Biochemist: The target is the uncharacterized protein MT1309 from Mycobacterium tuberculosis.

Target sequence: AAIGLAVATAGTAGANTKDEAFIAQMESIGVTFSSPQVATQQAQLVCKKLASGETGTEIAEEVLSQTNLTTKQAAYFVVDATKAYCPQYASQLT

Starting minibinder: NLFMKRIKKIVKKLKKKLKKKIKGPNPEMDKWIIEILGYELQKKILKAAKKKGGPLSDEEMEALMDQIIAKAERENN

Computed backbone of the complex, before any changes:
Amino acid sequence: AAIGLAVATAGTAGANTKDEAFIAQMESIGVTFSSPQVATQQAQLVCKKLASGETGTEIAEEVLSQTNLTTKQAAYFVVDATKAYCPQYASQLT
Amino acid sequence: NLFMKRIKKIVKKLKKKLKKKIKGPNPEMDKWIIEILGYELQKKILKAAKKKGGPLSDEEMEALMDQIIAKAERENN
Repeated sequence: AAIGLAVATAGTAGANTKDEAFIAQMESIGVTFSSPQVATQQAQLVCKKLASGETGTEIAEEVLSQTNLTTKQAAYFVVDATKAYCPQYASQLT
Repeated sequence: NLFMKRIKKIVKKLKKKLKKKIKGPNPEMDKWIIEILGYELQKKILKAAKKKGGPLSDEEMEALMDQIIAKAERENN
């Protein structure tokens, strides 16, 4: 644990700054993830679906159908995931 | 098709009602939240029609719309 923390603070902390910012944004609206790895996996799935041609509206509704998030939480999840991990798709969300 | 036209009308009615109820600090997000809820209504109507084996009545579609309005009211408090 101590050895892992030393390695994480030197290299991983810099690599995870974007992940930490995304997670903090989600927590501010009441969305929590079981781990940072799950958070990034779910955000990257949004990007994969956008790349395949799904609209932001379709993705947000899929999130609603598969979770207990509010509509606002689902909408912000899709926007914030897109801005953090695949900003080239941000213009197609709405 | 007449059923799809009726769906579009009730989705438009839903969106008009939601514009009065959804008032956040970000108007562009409010607009998109309304679009998401409209899409949800359309999907619920089509799913119910498939399960029923035919188009929904106006009363059945209104009931689904009212469920979504009630959800939006609970979420927007």

All structures, and all verdicts on whether a swap helps, harms or preserves binding, are computed rather than measured.

What happens with phenylalanine in place of the binder's Trp32?

Structural biologist: Trp32, on helix 2, touches the target's Gly56, Thr57, Ala75, Val78, Val79, Leu93 and Thr94, hydrogen bonding to Thr57 and the Leu93 backbone. The swap is predicted to boost binding. Phenylalanine keeps Gly56, Ala75, Val79 and Thr94 without either bond, so a smaller ring may fit this largely nonpolar patch better. This candidate becomes the template, the design that further swaps build on.

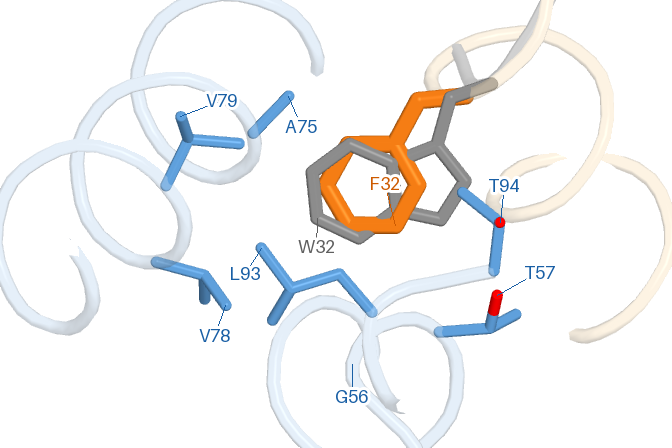
Phenylalanine (orange) in place of Trp32 (gray), with target residues including Thr57, Ala75 and Val79 (blue). Here and below, any dashes link polar atoms that lie close in one sampled model; the description keeps to bonds found in a majority of the models.

Biochemist: And serine in place of the binder's Glu40, with isoleucine in place of its Leu64?

Structural biologist: Glu40 grazes the target's Glu61 and Leu64; the binder's own Leu64, on helix 3, has no lasting contact. The candidate comes out slightly ahead in the prediction and becomes the template. Ser40 hydrogen bonds to target Glu61, perhaps also relieving repulsion between acids, though neither swap is tested alone.

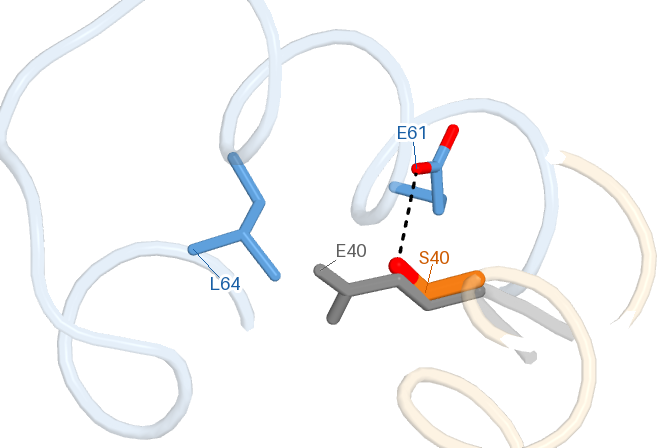
Serine in place of Glu40, beside target Glu61 and Leu64.

Biochemist: What about glutamine, phenylalanine and leucine in place of Ile33, Ile36 and Tyr39, respectively?

Structural biologist: Ile33 touches target Thr71 and Lys72; Ile36 meets target Thr57, Ala60, Glu61, Thr71 and Ala75; Tyr39 covers target Thr57, Glu58 and Glu61. The swaps are predicted to diminish binding greatly. Gln33 makes only glancing contact, Leu39 keeps just Thr57, and Phe36 trades Thr57 and Ala75 for target Leu64. Its ring may be too bulky there.

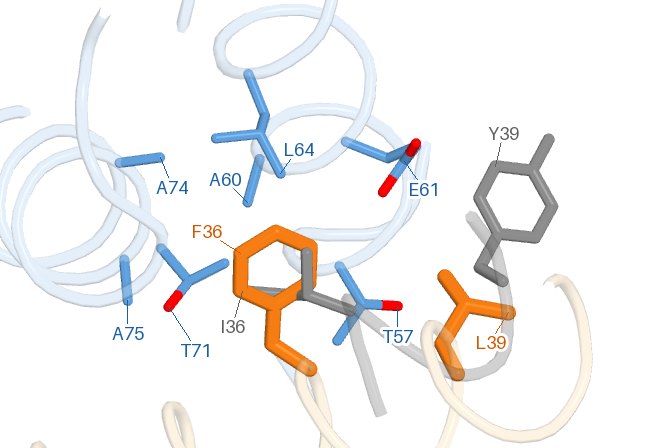
Phenylalanine and leucine in place of Ile36 and Tyr39, with target Thr57, Ala60 and Glu61.

Biochemist: Tyrosine in place of Met29, and arginine in place of Tyr39?

Structural biologist: Met29 rests on target Ala75, Tyr76 and Val79, while Tyr39 lies by target Glu61. This comes out behind in the prediction. Tyr29 hydrogen bonds to target Asp80 but leaves Ala75. Arg39 forms a salt bridge with Glu61, which loses its bond to binder Ser40. The new polar contacts apparently don't repay the losses.

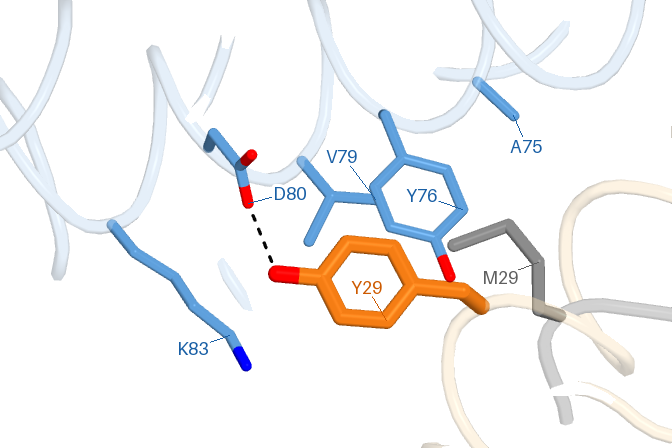
Tyrosine in place of Met29, with target Ala75, Tyr76, Val79 and Asp80.

Biochemist: Suppose asparagine goes in place of both Ile36 and Tyr39?

Structural biologist: Both lean against target Thr57 and Glu61. The candidate falls far behind in the prediction, and no reliable bound arrangement emerges. Losing nonpolar surface is a plausible cause.

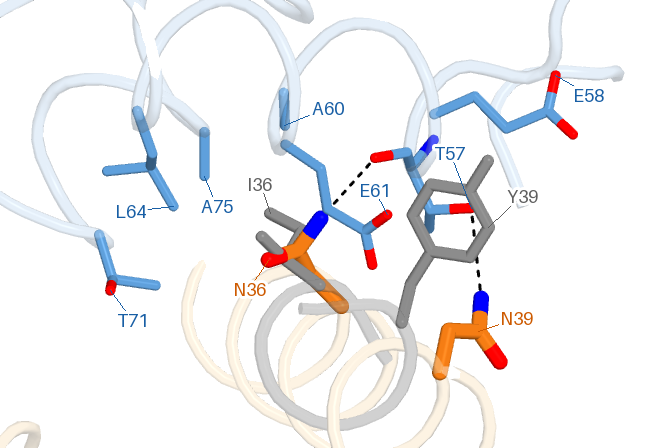
Asparagines in place of Ile36 and Tyr39, with target Thr57, Ala60 and Glu61.

Biochemist: How about valine, aspartate and methionine in place of Ile10, Asn26 and Ser40?

Structural biologist: Ile10, on helix 1, and Asn26, in a loop, lack stable contacts; Ser40 bonds to target Glu61. Predicted binding is essentially unchanged, so the template stays. Asp26 brushes target Tyr76, and Met40 exchanges the hydrogen bond for contact with target Leu64, possibly an even trade.

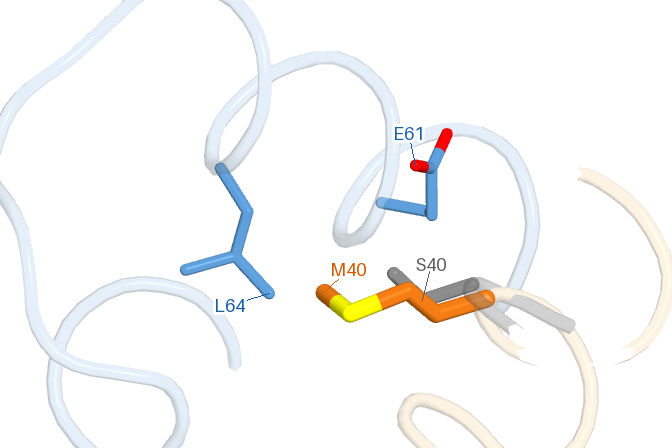
Methionine in place of Ser40, with target Glu61 and Leu64.

Biochemist: And serine, methionine and arginine in place of Asn1, Ile33 and Lys44?

Structural biologist: Of these, only Ile33 consistently meets the target, at Thr71 and Lys72. The candidate is predicted to boost binding, and all three swaps enter the template. Met33 touches the same partners, while Ser1 and Arg44 remain unengaged, so the contacts alone don't explain the gain.

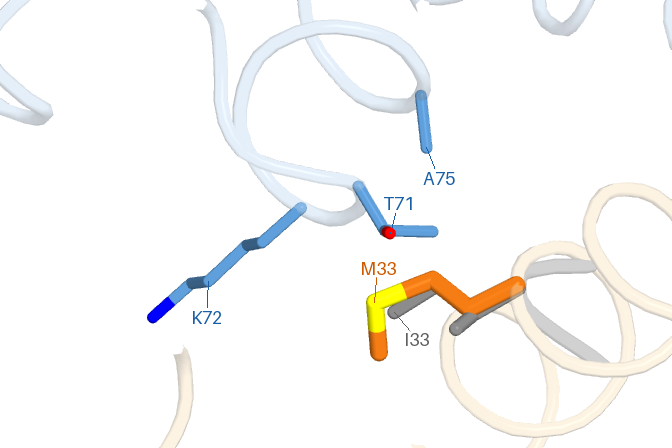
Methionine in place of Ile33, with target Thr71, Lys72 and Ala75.

Biochemist: What of isoleucine, asparagine and arginine in place of Met29, Phe32 and Ile36?

Structural biologist: All three converge on target Ala75 and its surroundings. The swaps are predicted to diminish binding sharply, leaving no dependable placement for the binder. Polar and charged groups probably sit badly in this nonpolar center.

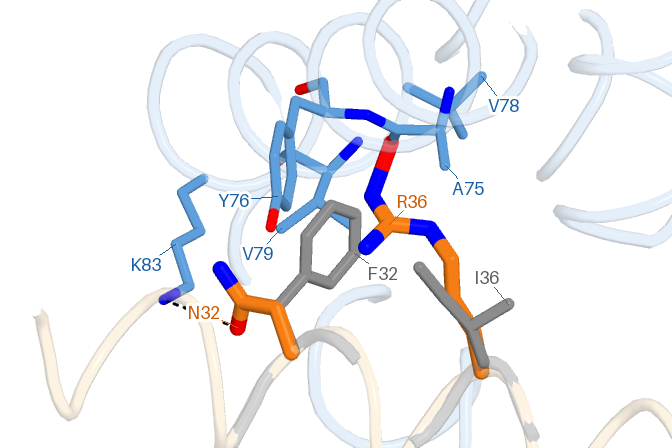
Arginine and asparagine in place of Ile36 and Phe32, with the old binder laid onto the new pose near target Ala75, Tyr76 and Val79.

Biochemist: Valine, tyrosine and arginine in place of Met29, Met33 and Ser40?

Structural biologist: Met29 contacts target Ala75, Tyr76 and Val79; Met33, target Thr71 and Lys72; Ser40, target Glu61. In the prediction, this candidate comes out behind. Val29 and Tyr33 keep those partners, and Arg40 forms a salt bridge with Glu61 and a hydrogen bond to Thr71. However, binder Ile36, Leu37 and Tyr39 each lose some contact, suggesting the helix sits less snugly.

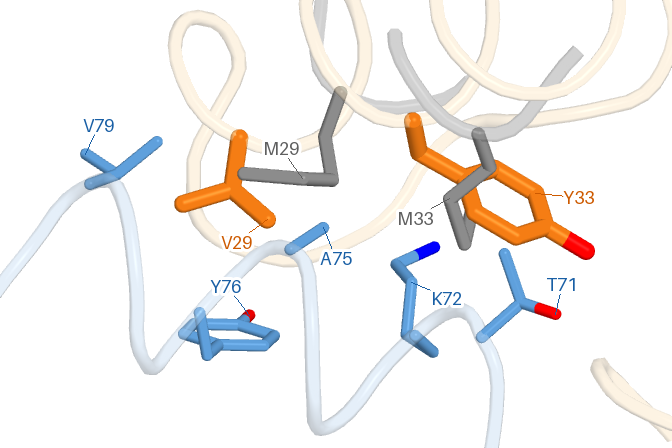
Valine and tyrosine in place of Met29 and Met33, with target Thr71, Lys72 and Tyr76.

Biochemist: What does isoleucine in place of Met33 do alone?

Structural biologist: Met33 lies along target Thr71 and Lys72, and reverting it is predicted to diminish binding. Isoleucine reaches both too, so methionine's advantage may be flexibility, since isoleucine branches close to the backbone. This supports crediting Met33 for the earlier gain.

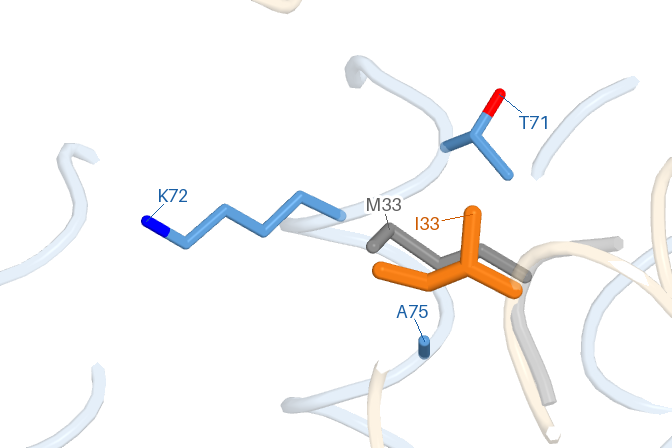
Isoleucine in place of Met33, with target Thr71, Lys72 and Ala75.

Biochemist: And asparagine in place of Phe32?

Structural biologist: The ring sits against target Gly56, Thr57, Ala75, Val79 and Thr94. The swap comes out behind in the prediction. Asparagine only skims the patch, probably being too short and polar to fill it.

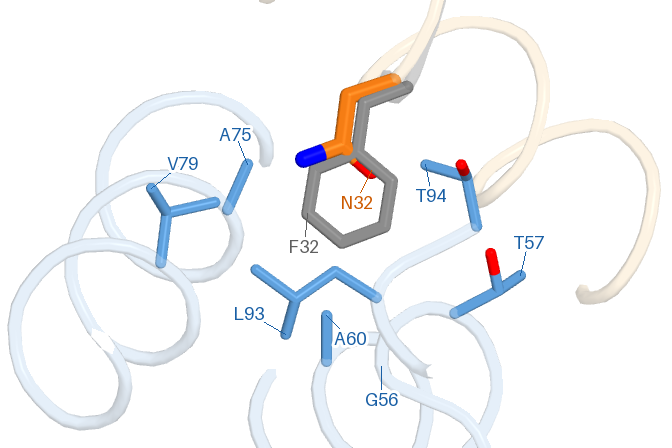
Asparagine in place of Phe32, with target Thr57, Ala75, Val79 and Thr94.

Biochemist: Threonine in place of Tyr39?

Structural biologist: Tyr39 spans target Thr57, Glu58 and Glu61. The candidate comes out about level in the prediction, and the template keeps tyrosine. Threonine retains only Glu61, suggesting the ring's other contacts add little.

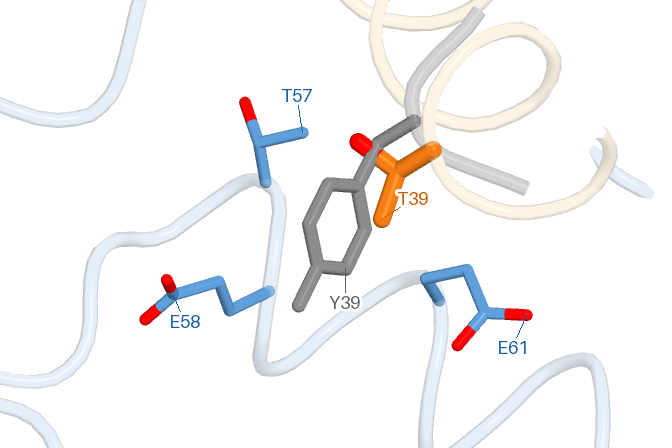
Threonine in place of Tyr39, with target Thr57, Glu58 and Glu61.

Biochemist: What about isoleucine in place of both Met29 and Met33, with threonine in place of Ile36?

Structural biologist: The methionines line the target helix carrying Thr71 and Val79, while Ile36 touches target Thr57, Ala60, Glu61 and Ala75. Together the swaps are predicted to diminish binding. Ile33 gains Ala75, but Ile29 loses it, and Thr36 keeps only Ala60 and Glu61. Ile33 is unfavorable by itself, so the others' share is uncertain.

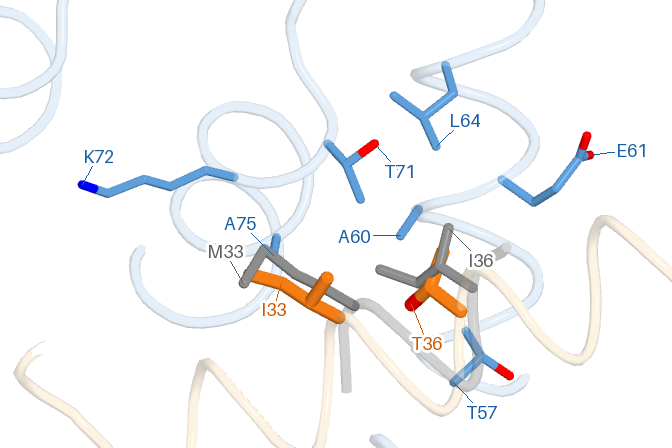
Threonine and isoleucine in place of Ile36 and Met33, with target Ala60, Glu61, Lys72 and Ala75.

Biochemist: How does glutamine fare in place of Met33?

Structural biologist: Methionine's partners are target Thr71 and Lys72. Predicted binding holds roughly steady, and the template is unchanged. Glutamine keeps both, so a long, flexible shape seems to matter more here than being nonpolar. That also makes it an unlikely culprit in its earlier combination with Phe36 and Leu39.

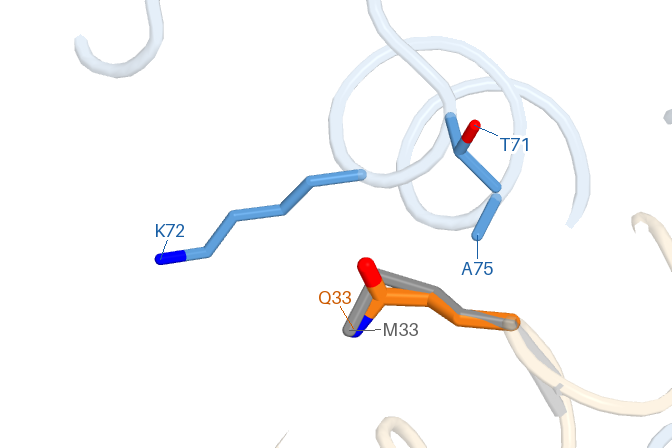
Glutamine in place of Met33, with target Thr71, Lys72 and Ala75.

Biochemist: Valine in place of Met29, plus isoleucine in place of Met33?

Structural biologist: Met29's contacts include target Ala75, and Met33's include target Thr71. This pair comes out behind in the prediction. Both contacts disappear, although Ile33 picks up Ala75. Shorter, branched side chains may follow the target helix less well, but Ile33 alone could account for the result.

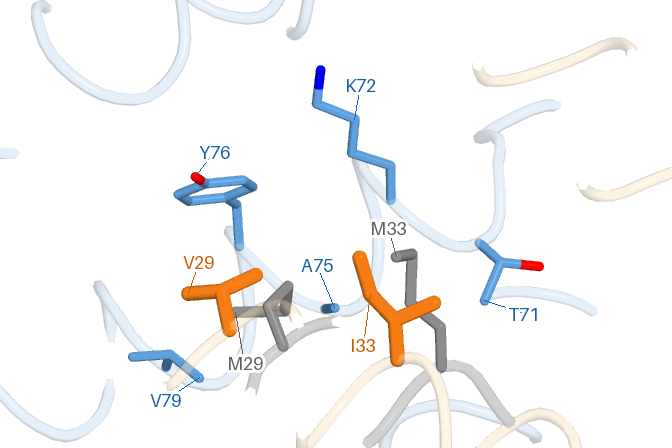
Valine and isoleucine in place of Met29 and Met33, with target Thr71, Ala75 and Val79.

Biochemist: And leucine, glutamate and tyrosine in place of Met29, Met33 and Leu37?

Structural biologist: Leu37 shares target Thr71 with Met33, while Met29 reaches target Ala75. The combination is predicted to diminish binding. Glu33 forms a salt bridge with target Lys72 and Tyr37 hydrogen bonds to Thr71, but Leu29 misses Ala75, and binder Ile36 and Ser40 lose target Glu61. Those losses may outweigh the new bonds.

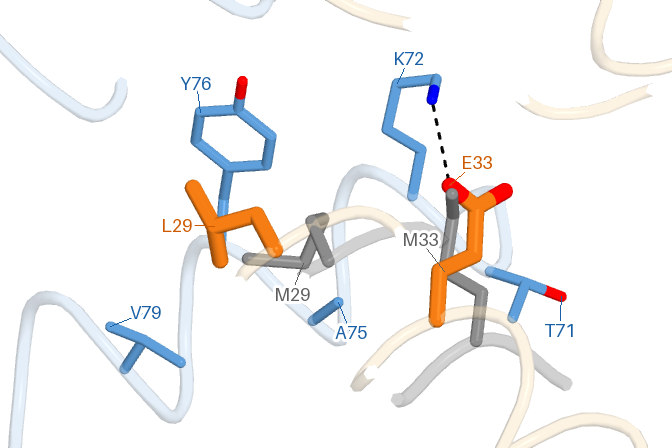
Glutamate and leucine in place of Met33 and Met29, with target Lys72, Ala75 and Tyr76.

Biochemist: Tryptophan in place of Ile36, with histidine in place of Tyr39?

Structural biologist: Ile36 sits against target Ala60 and Ala75, and shares target Thr57 and Glu61 with Tyr39. The candidate comes out far behind in the prediction. Trp36 spreads onto target Leu64, Thr71 and Ala74 and hydrogen bonds to Glu61, yet His39 hardly reaches Thr57, binder Met33 loses Thr71, and binder Ser40 loses Glu61. Since position 39 tolerates threonine, crowding by tryptophan seems the likelier cause, though it isn't isolated.

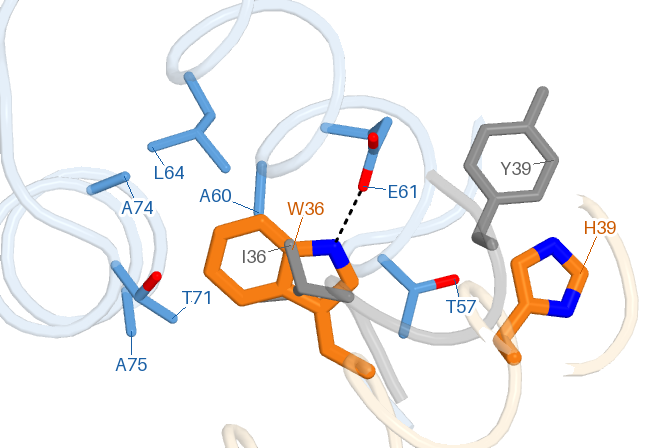
Tryptophan and histidine in place of Ile36 and Tyr39, with target Thr57, Ala60, Glu61 and Leu64.

Biochemist: Which design is best overall?

Structural biologist: The template carrying Ser1, Phe32, Met33, Ser40, Arg44 and Ile64. It comes out far ahead of the starting design in the prediction, with a confidently modelled interface.

Its sequence: SLFMKRIKKIVKKLKKKLKKKIKGPNPEMDKFMIEILGYSLQKRILKAAKKKGGPLSDEEMEAIMDQIIAKAERENN

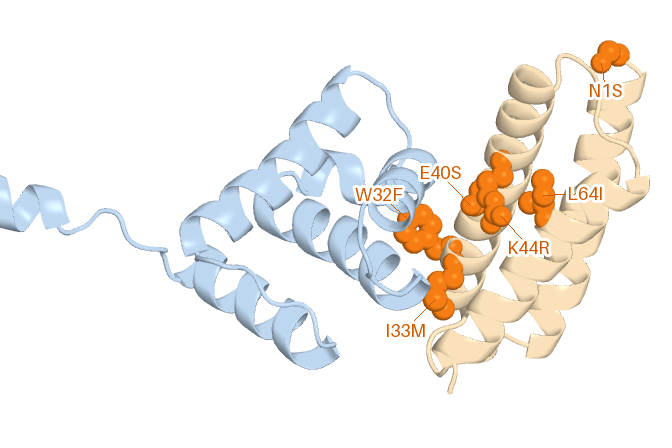
The final complex, with the target pale blue, the binder pale orange and side chains that differ from the start as orange spheres.

Biochemist: So what does this target want from a binder?

Structural biologist: The predictions favor a closely fitted, largely nonpolar face on binder helix 2. At position 32, facing target Ala75 and Val79, they prefer phenylalanine to tryptophan or asparagine. At 33, they favor flexible methionine or glutamine over isoleucine along target Thr71 and Lys72. Binder Met29 and Ile36 look worth keeping: every candidate replacing either falls behind, though always with other swaps present.

Around that center, target Glu61 takes a hydrogen bond from binder Ser40 and a salt bridge from binder Lys43, while target Thr71 meets binder Leu37 and hydrogen bonds to Glu75 on binder helix 3. Positions 39 and 40 allow some variation.

The predictions argue against large rings or polar groups at 36, and against adding salt bridges or hydrogen bonds at the expense of the existing fit.